A minibinder against a DUF559 domain-containing protein

The target is a DUF559 domain-containing protein from unclassified Eubacteriales. Its site spans helices, strands and loops, with many basic side chains interspersed with aromatic ones.

Target sequence: MFYLEARELARKLRKEQTKSEKVFWEIVRGRKFCNLKFFRQHLIKIEYYGQERYFIADFYCEEKKIVIEIDGSIHDKTKEYDKLRDHLITTLGIKVIRIKNEELTAKEKLINTISQKLDVPLSFREGLGVSPR

Starting binder, a 78-residue minibinder: SFLRERLAEFKESLRRIARRSGALRFFEKLSEERGQNAQELIAKHGDDSDDDDKLYAILDAIENQFDAAFNDHLRRLQ

In silico complex, binder last:
């Protein structure tokens, strides 16, 4: 997608979050998770065959260079497209982490899953109430 | 900075459209006139807010003003 198309889609997606996306966002927004800043429906610029294109990440953390994708998001649904997108994103030094809808069933389990996948200890007081180890 | 980087991408996208539409001179003038106001809004409200809704509200206010003026000009070229 080009910038203006991606912007309009991202605006819509921020208004029409899925249940799973709302659960994740409530955990991480406002630096509540390990004092890390996340953006939602974040535009990522990639160069593909000499042309600039934009992908919309469900969530993005610049400080860790990590994209979070919630399985079941409606805006990138083919395995081949996902594989190409993930490859292009990783060429920017950004890690792509997928969280399945099944992993979003319990807040405490999700917090542990996020911490493990991001390699961030839960020892920080982020409003989570859990100290790992 | 989030706001400054996003505004730069937005301006570049509009510049490409203006070039194809024969409106590049208008776009450069618009960018000068509105750029100071955009920088003042970013400086006043901050580019590092932890409030995501606030950041997007500021960005939307800036970009919508550019969109309105630019699209009005394109209509006049018809």
């Amino acid at each position: 997608m080009f910038y203006l198309e991606a912007r309009e889609l991202a605006r819509k997606l921020r208004k029409e979050q899925t249940k799973s996306e709302k659960v994740f966002w409530e955990i991480v927004r406002g630096r509540k998770f390990c004092n890390l800043k996340f953006f939602r429906q974040h535009l990522i610029k990639i160069e593909y065959y000499g042309q600039e294109r934009y992908f919309i990440a469900d969530f993005y953390c610049e400080e860790k260079k990590i994209v979070i994708e919630i399985d079941g998001s409606i805006h990138d649904k083919t395995k081949e497209y996902d594989k190409l997108r993930d490859h292009l994103i990783t060429t920017l030094g950004i890690k792509v982490i997928r969280i399945k809808n099944e992993e979003l069933t319990a807040k405490e389990k999700l917090i542990n899953t996020i911490s493990q996948k991001l390699d961030v200890p839960l020892s920080f007081r982020e409003g989570l109430g859990v100290s790992p180890r | 900075s989030f706001l400054r980087e996003r505004l730069a991408e937005f301006k570049e996208s509009l510049r490409r459209i203006a070039r194809r539409s024969g409106a590049l001179r208008f776009f450069e003038k618009l960018s000068e006139e509105r750029g100071q106001n955009a920088q003042e809004l970013i400086a006043k409200h901050g580019d590092d807010s932890d409030d995501d809704d606030k950041l997007y509200a500021i960005l939307d206010a800036i970009e919508n003003q550019f969109d309105a003026a630019f699209n009005d000009h394109l209509r006049r070229l018809q």

Every structure here is a model, and every verdict on binding is a prediction drawn from it rather than a measurement. The binder's first helix meets the target around Tyr3, Phe39, His42 and Lys45, while its third helix and the preceding loop face a series of arginines. Each trial modifies the running best, and only improvements are carried forward.

The first trial, Asp60Leu, severely compromises predicted affinity. Asp60, in the binder's third helix, forms a salt bridge with target Arg11. Leucine cannot pair with that charge, and no reliable bound arrangement emerges.

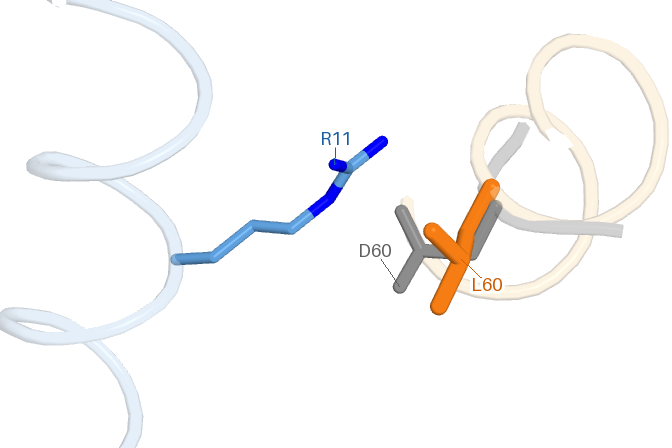
Asp60Leu beside target Arg11, with the old side chain gray, the new one orange and target residues blue. Throughout, dashed lines are the polar contacts of just the one model drawn; the text counts only contacts that most of the models share.

With Phe2Trp, predicted association is disfavored relative to the running best. In the first helix, tryptophan rests against target Phe39 and His42 as phenylalanine does, but binder Glu9 loses its packing on target Lys45. The larger ring may shift the helix.

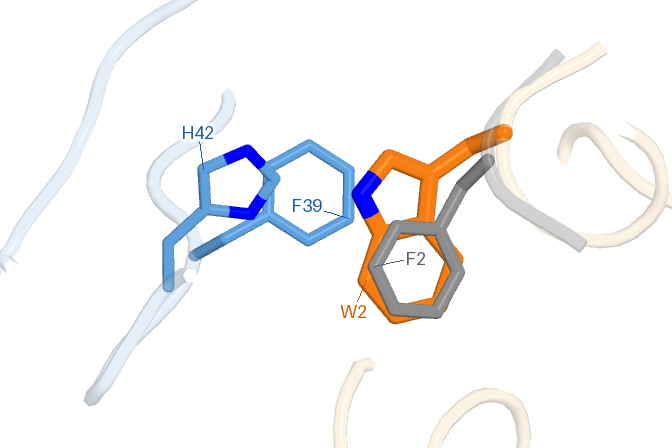
Phe2Trp with target Phe39 and His42.

Modelling places Phe2Glu far below the running best. A carboxylate replaces the ring lying against target Phe39 and His42, and the complex has no dependable pose. Despite the target's many basic residues, this spot appears to need a nonpolar partner.

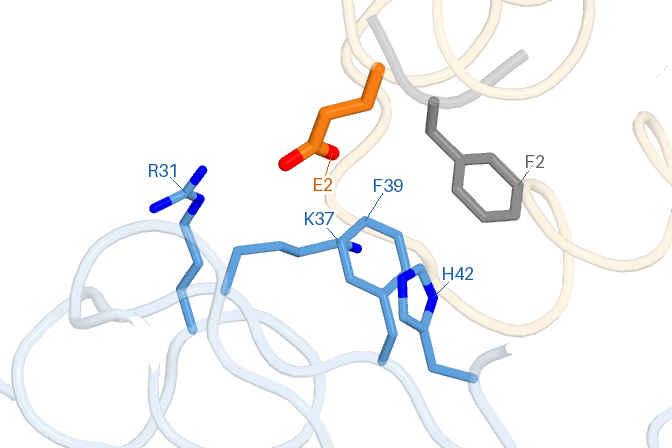
Phe2Glu with target Arg31, Lys37, Phe39 and His42.

Predicted affinity for Glu9Lys/Asp67Tyr is compromised. Binder Glu9 pairs with target Lys45 and hydrogen-bonds to Tyr54, whereas lysine loses both interactions and brings like charges together. In the third helix, tyrosine gives up Asp67's salt bridge to target Arg7 and only grazes Glu8. Either substitution could be responsible.

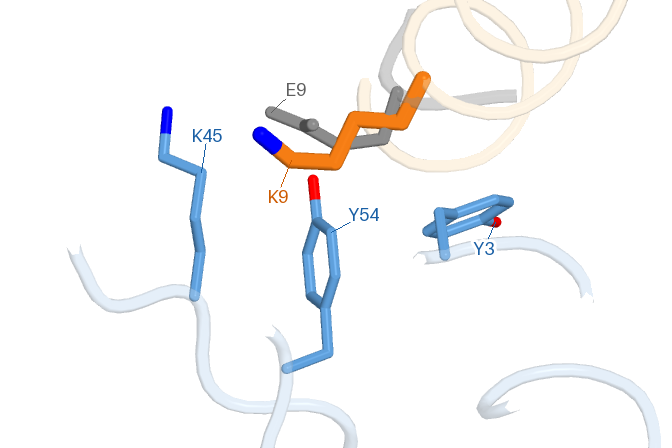
Glu9Lys with target Tyr3, Lys45 and Tyr54.

For the binder carrying Glu12Arg, predicted association is favored over the running best. The first-helix glutamate has no lasting target contact, while arginine forms a salt bridge with target Glu52, despite the nearby positive charge of Lys45. Binder Arg6 also gains a hydrogen bond to target Tyr3. Either contact may help, and this design becomes the running best.

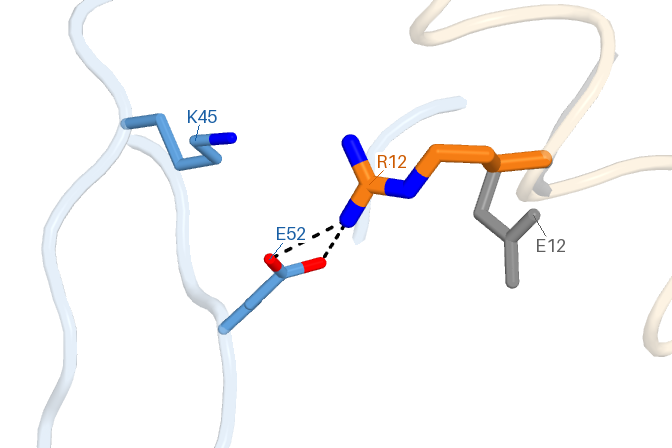
Glu12Arg with target Lys45 and Glu52.

Asp60Gln falls far below the running best in the predictions. Glutamine lies against target Arg11 without a salt bridge, and binder Asn64 loses its hydrogen bond to the same arginine. Taken with the leucine result, this suggests that position 60 needs negative charge, and that polarity alone is insufficient.

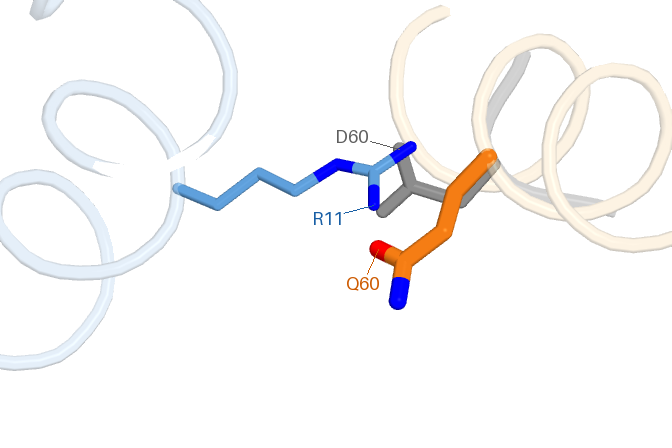
Asp60Gln with target Arg11.

Arg34Leu/Leu55Ala greatly weakens predicted affinity. Position 34, in the binder's second helix, makes no steady target contact with either side chain. Leu55, in the third, brushes target Lys37 and Phe39, which alanine no longer reaches, and binder Arg12 loses its bridge to target Glu52. Disturbed packing within the binder might contribute, but the two substitutions cannot be separated.

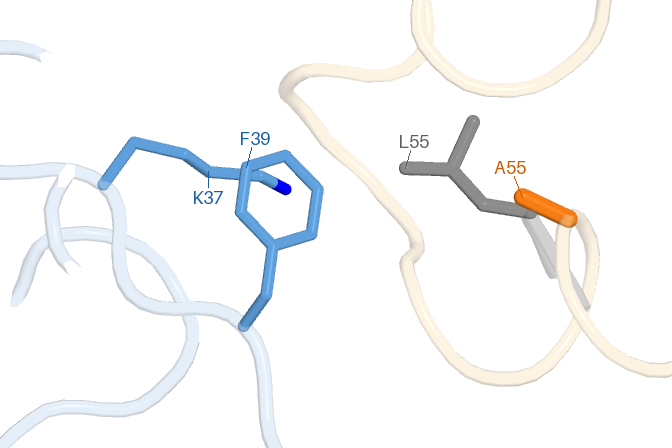
Leu55Ala with target Lys37 and Phe39.

With Asp52Leu, modelled association is strongly disfavored. Asp52, early in the third helix, touches target Trp25 and pairs with Arg40. Leucine trades that pairing for packing against Lys37 and Phe39 as well as Trp25. The bridges from binder Arg12 to target Glu52 and from binder Glu63 to target Arg11 also disappear, so the added bulk may unseat the binder.

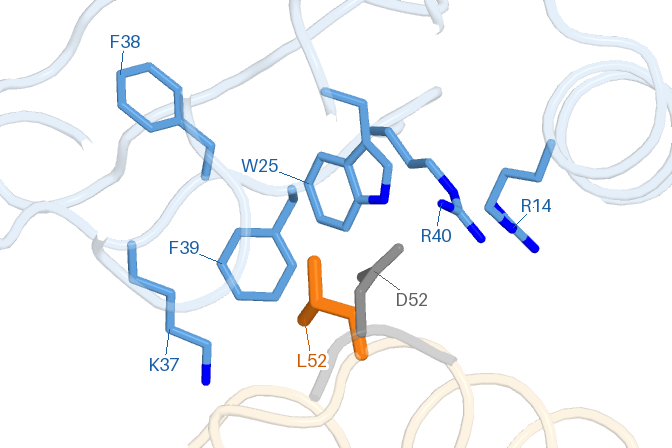
Asp52Leu with target Trp25, Lys37, Phe39 and Arg40.

The calculation puts Phe2Tyr far below the running best. Tyrosine keeps the contacts with target Phe39 and His42 and adds a hydrogen bond to the histidine. However, binder Arg6 loses interactions with target Tyr3 and Leu43, and binder Glu9 its packing on Lys45. Accommodating the hydroxyl seems to cost more than the new bond returns.

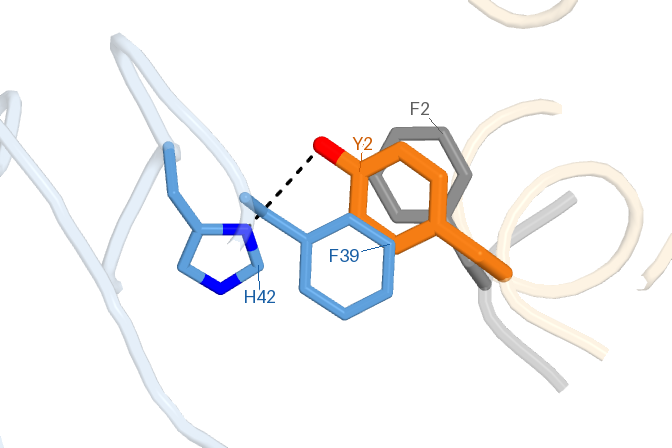
Phe2Tyr with target Phe39 and His42.

Predicted affinity for Asp50Tyr is essentially unaltered. This loop position loses its salt bridge and packing with target Arg31, and instead makes a backbone hydrogen bond with Lys37. Neighboring binder residues find new contacts too, which may compensate.

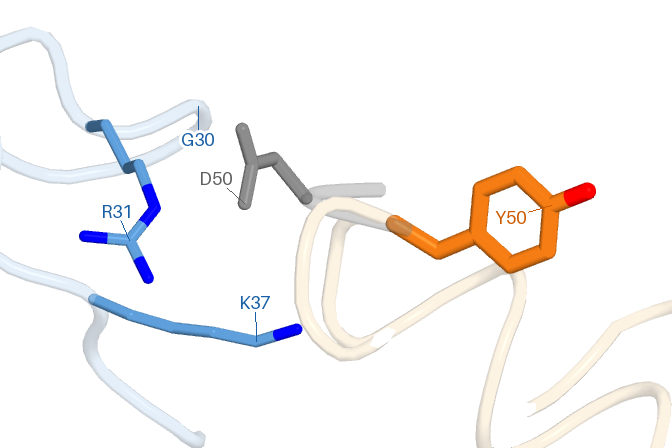
Asp50Tyr with target Gly30, Arg31 and Lys37.

For Arg6Gln, computed association is less favorable than for the running best. From the first helix, Arg6 hydrogen-bonds to target Tyr3 and lies against Leu43. Glutamine merely skims His42, suggesting that arginine's reach and hydrogen-bond donors matter here.

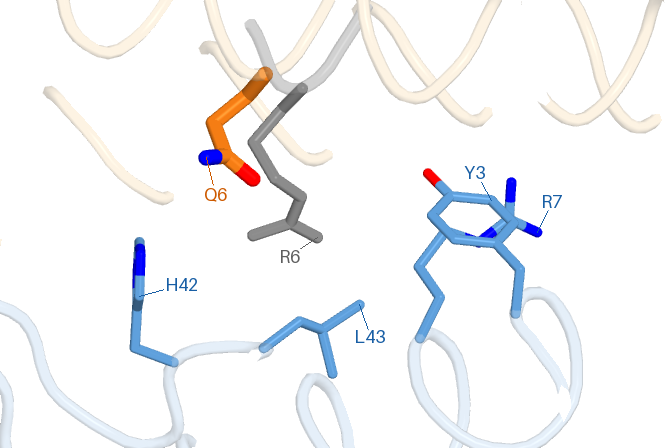
Arg6Gln with target Tyr3, Arg7, His42 and Leu43.

Modelling places Glu9Asp above the running best. Aspartate retains the salt bridge with target Lys45 and the contact with Tyr3, and packs against Tyr54 where glutamate forms a hydrogen bond. Binder Glu63 also gains packing on target Tyr3. The shorter side chain may let the binder sit more snugly while preserving the charge, and it is carried forward.

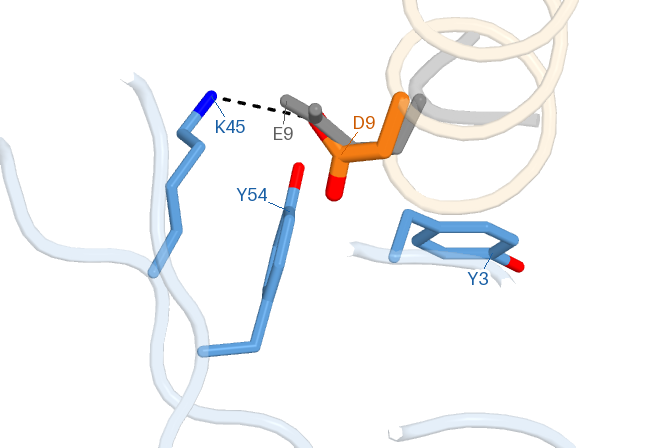
Glu9Asp with target Tyr3, Lys45 and Tyr54.

Arg20Ser leaves predicted affinity about the same. Neither side chain at this first-helix position engages the target consistently, so there is little to gain or lose.

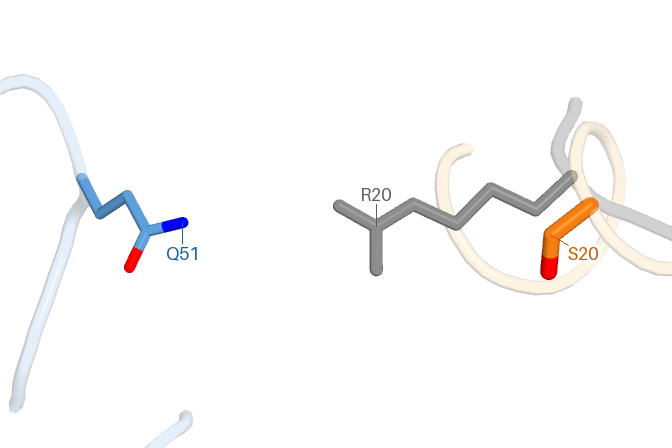
Arg20Ser with target Gln51.

With Asn64Asp, predicted association is on par with the running best. A hydrogen bond from the third helix to target Arg11 becomes a salt bridge. That arginine already pairs with binder Asp60 and Glu63, so a further acid may add little.

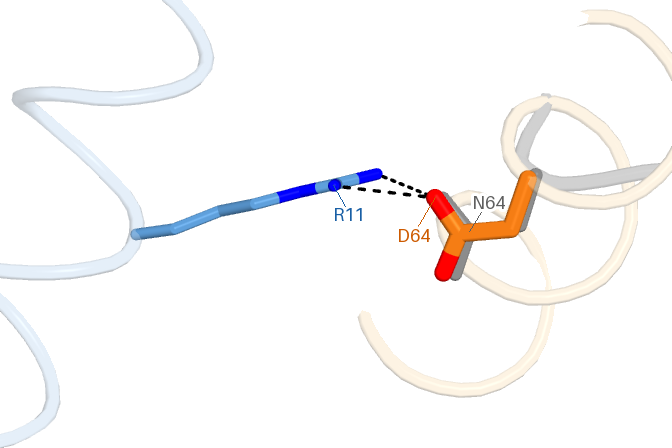
Asn64Asp with target Arg11.

Ser49Asp is modelled as level with the running best. The loop serine scarcely reaches target Lys37, while aspartate pairs with Arg31. Water may compete effectively for such a bridge, leaving no net benefit.

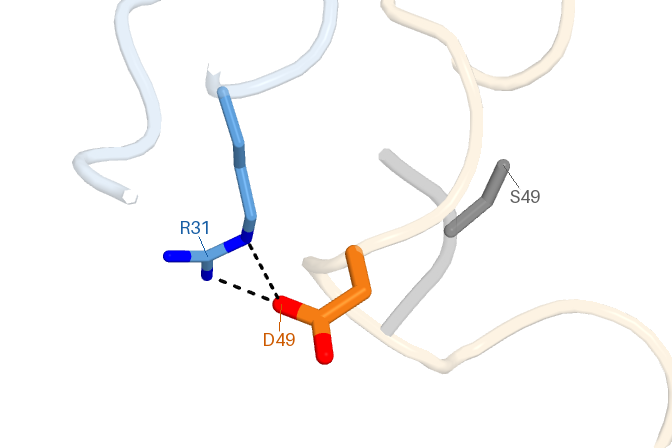
Ser49Asp with target Arg31.

Predicted affinity for Phe2Ile/Glu63Pro is severely compromised, and no credible complex is obtained. Isoleucine removes the ring that meets target Phe39 and His42. Proline removes a glutamate that engages target Tyr3, Arg7 and Arg11, and may distort the third helix because it lacks a backbone amide hydrogen. Either change could explain the loss.

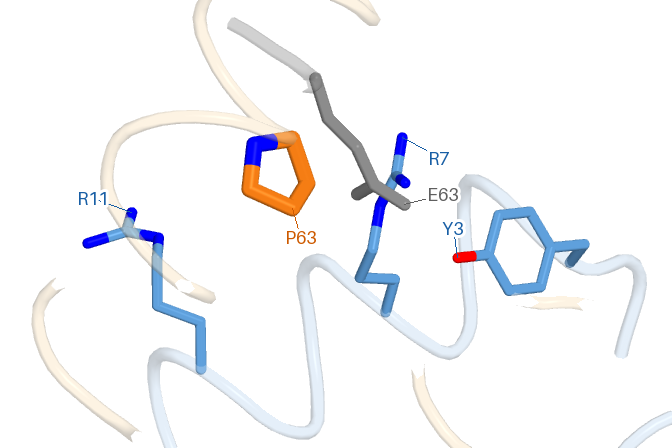
Glu63Pro with target Tyr3, Arg7 and Arg11.

For the binder carrying Phe10Leu/Asp52Ala, predicted association is favored over the running best. In the first helix, leucine keeps phenylalanine's contact with target Tyr3 but not with Leu4. Alanine gives up aspartate's contacts with target Trp25 and Arg40 and settles against Phe39. Binder Arg6 gains packing on target Tyr3, and binder Asp9 a hydrogen bond to Tyr54. Neither substitution can be credited alone, although the contrast with Asp52Leu suggests that size matters more than charge at position 52. Both are carried forward.

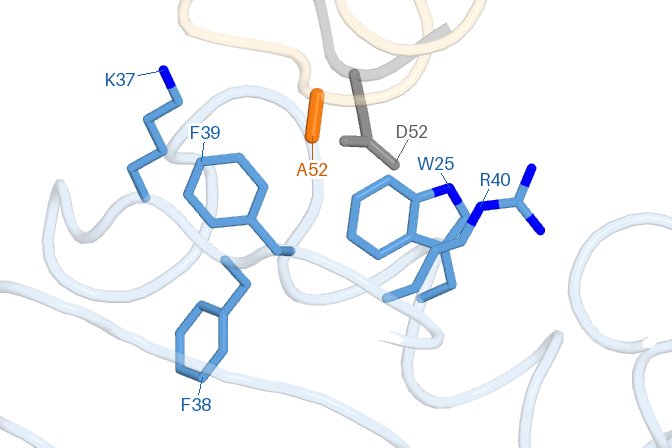
Asp52Ala with target Trp25, Lys37, Phe39 and Arg40.

The reversion Arg12Glu is predicted to be level with the running best, although it removes the salt bridge and packing with target Glu52. Arginine's earlier advantage may depend on the surrounding sequence, which has since changed. Arg12 stays.

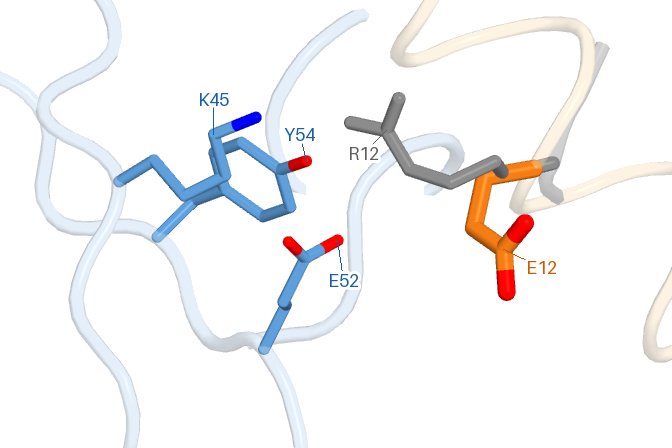
Arg12Glu with target Lys45, Glu52 and Tyr54.

Predicted affinity for Asn71Lys is effectively unchanged. This third-helix position has no persistent target contact with either residue, consistent with its tolerance of an added charge.

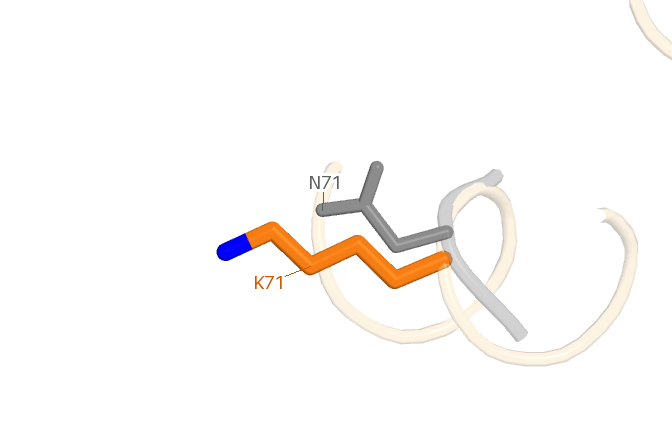
Asn71Lys, with no target residue near enough to be drawn.

The best design overall carries Glu9Asp/Phe10Leu/Glu12Arg/Asp52Ala. It is predicted to bind far better than the starting design, with a confidently modelled interface.

Final sequence: SFLRERLADLKRSLRRIARRSGALRFFEKLSEERGQNAQELIAKHGDDSDDADKLYAILDAIENQFDAAFNDHLRRLQ

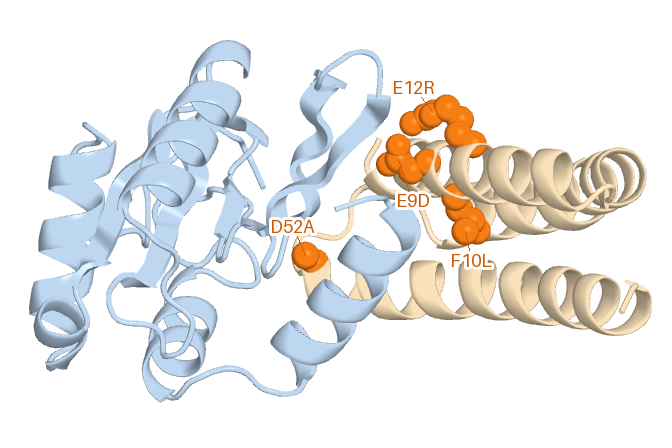
The final complex, with the target pale blue, the binder pale orange and side chains that differ from the start as orange spheres.

Against this target, the predictions favor an acidic third helix facing the arginines. Binder Asp60, paired with target Arg11, is the clearest requirement. Glu63 and Asp67 extend the pairing to target Arg7, though neither is tested alone. In the first helix, the models prefer phenylalanine at position 2 against target Phe39 and His42, arginine at 6 near Tyr3 and Leu43, and a short acid at 9 beside Lys45 and Tyr54. Leucine at 10 and alanine at 52 are favored as a pair, and Leu55 lies beside that alanine on target Phe39. Arginine at 12 helps in one setting and is dispensable in another.

The models tolerate the changes tried at binder positions 20, 49, 50, 64 and 71, and extra salt bridges from 49 or 64 bring no gain. They disfavor neutralizing position 60, enlarging or charging position 2, shortening Arg6 to glutamine, and placing a bulky nonpolar side chain at 52. Proline in the third helix and positive charge at 9 also look risky, although each is seen only alongside another substitution.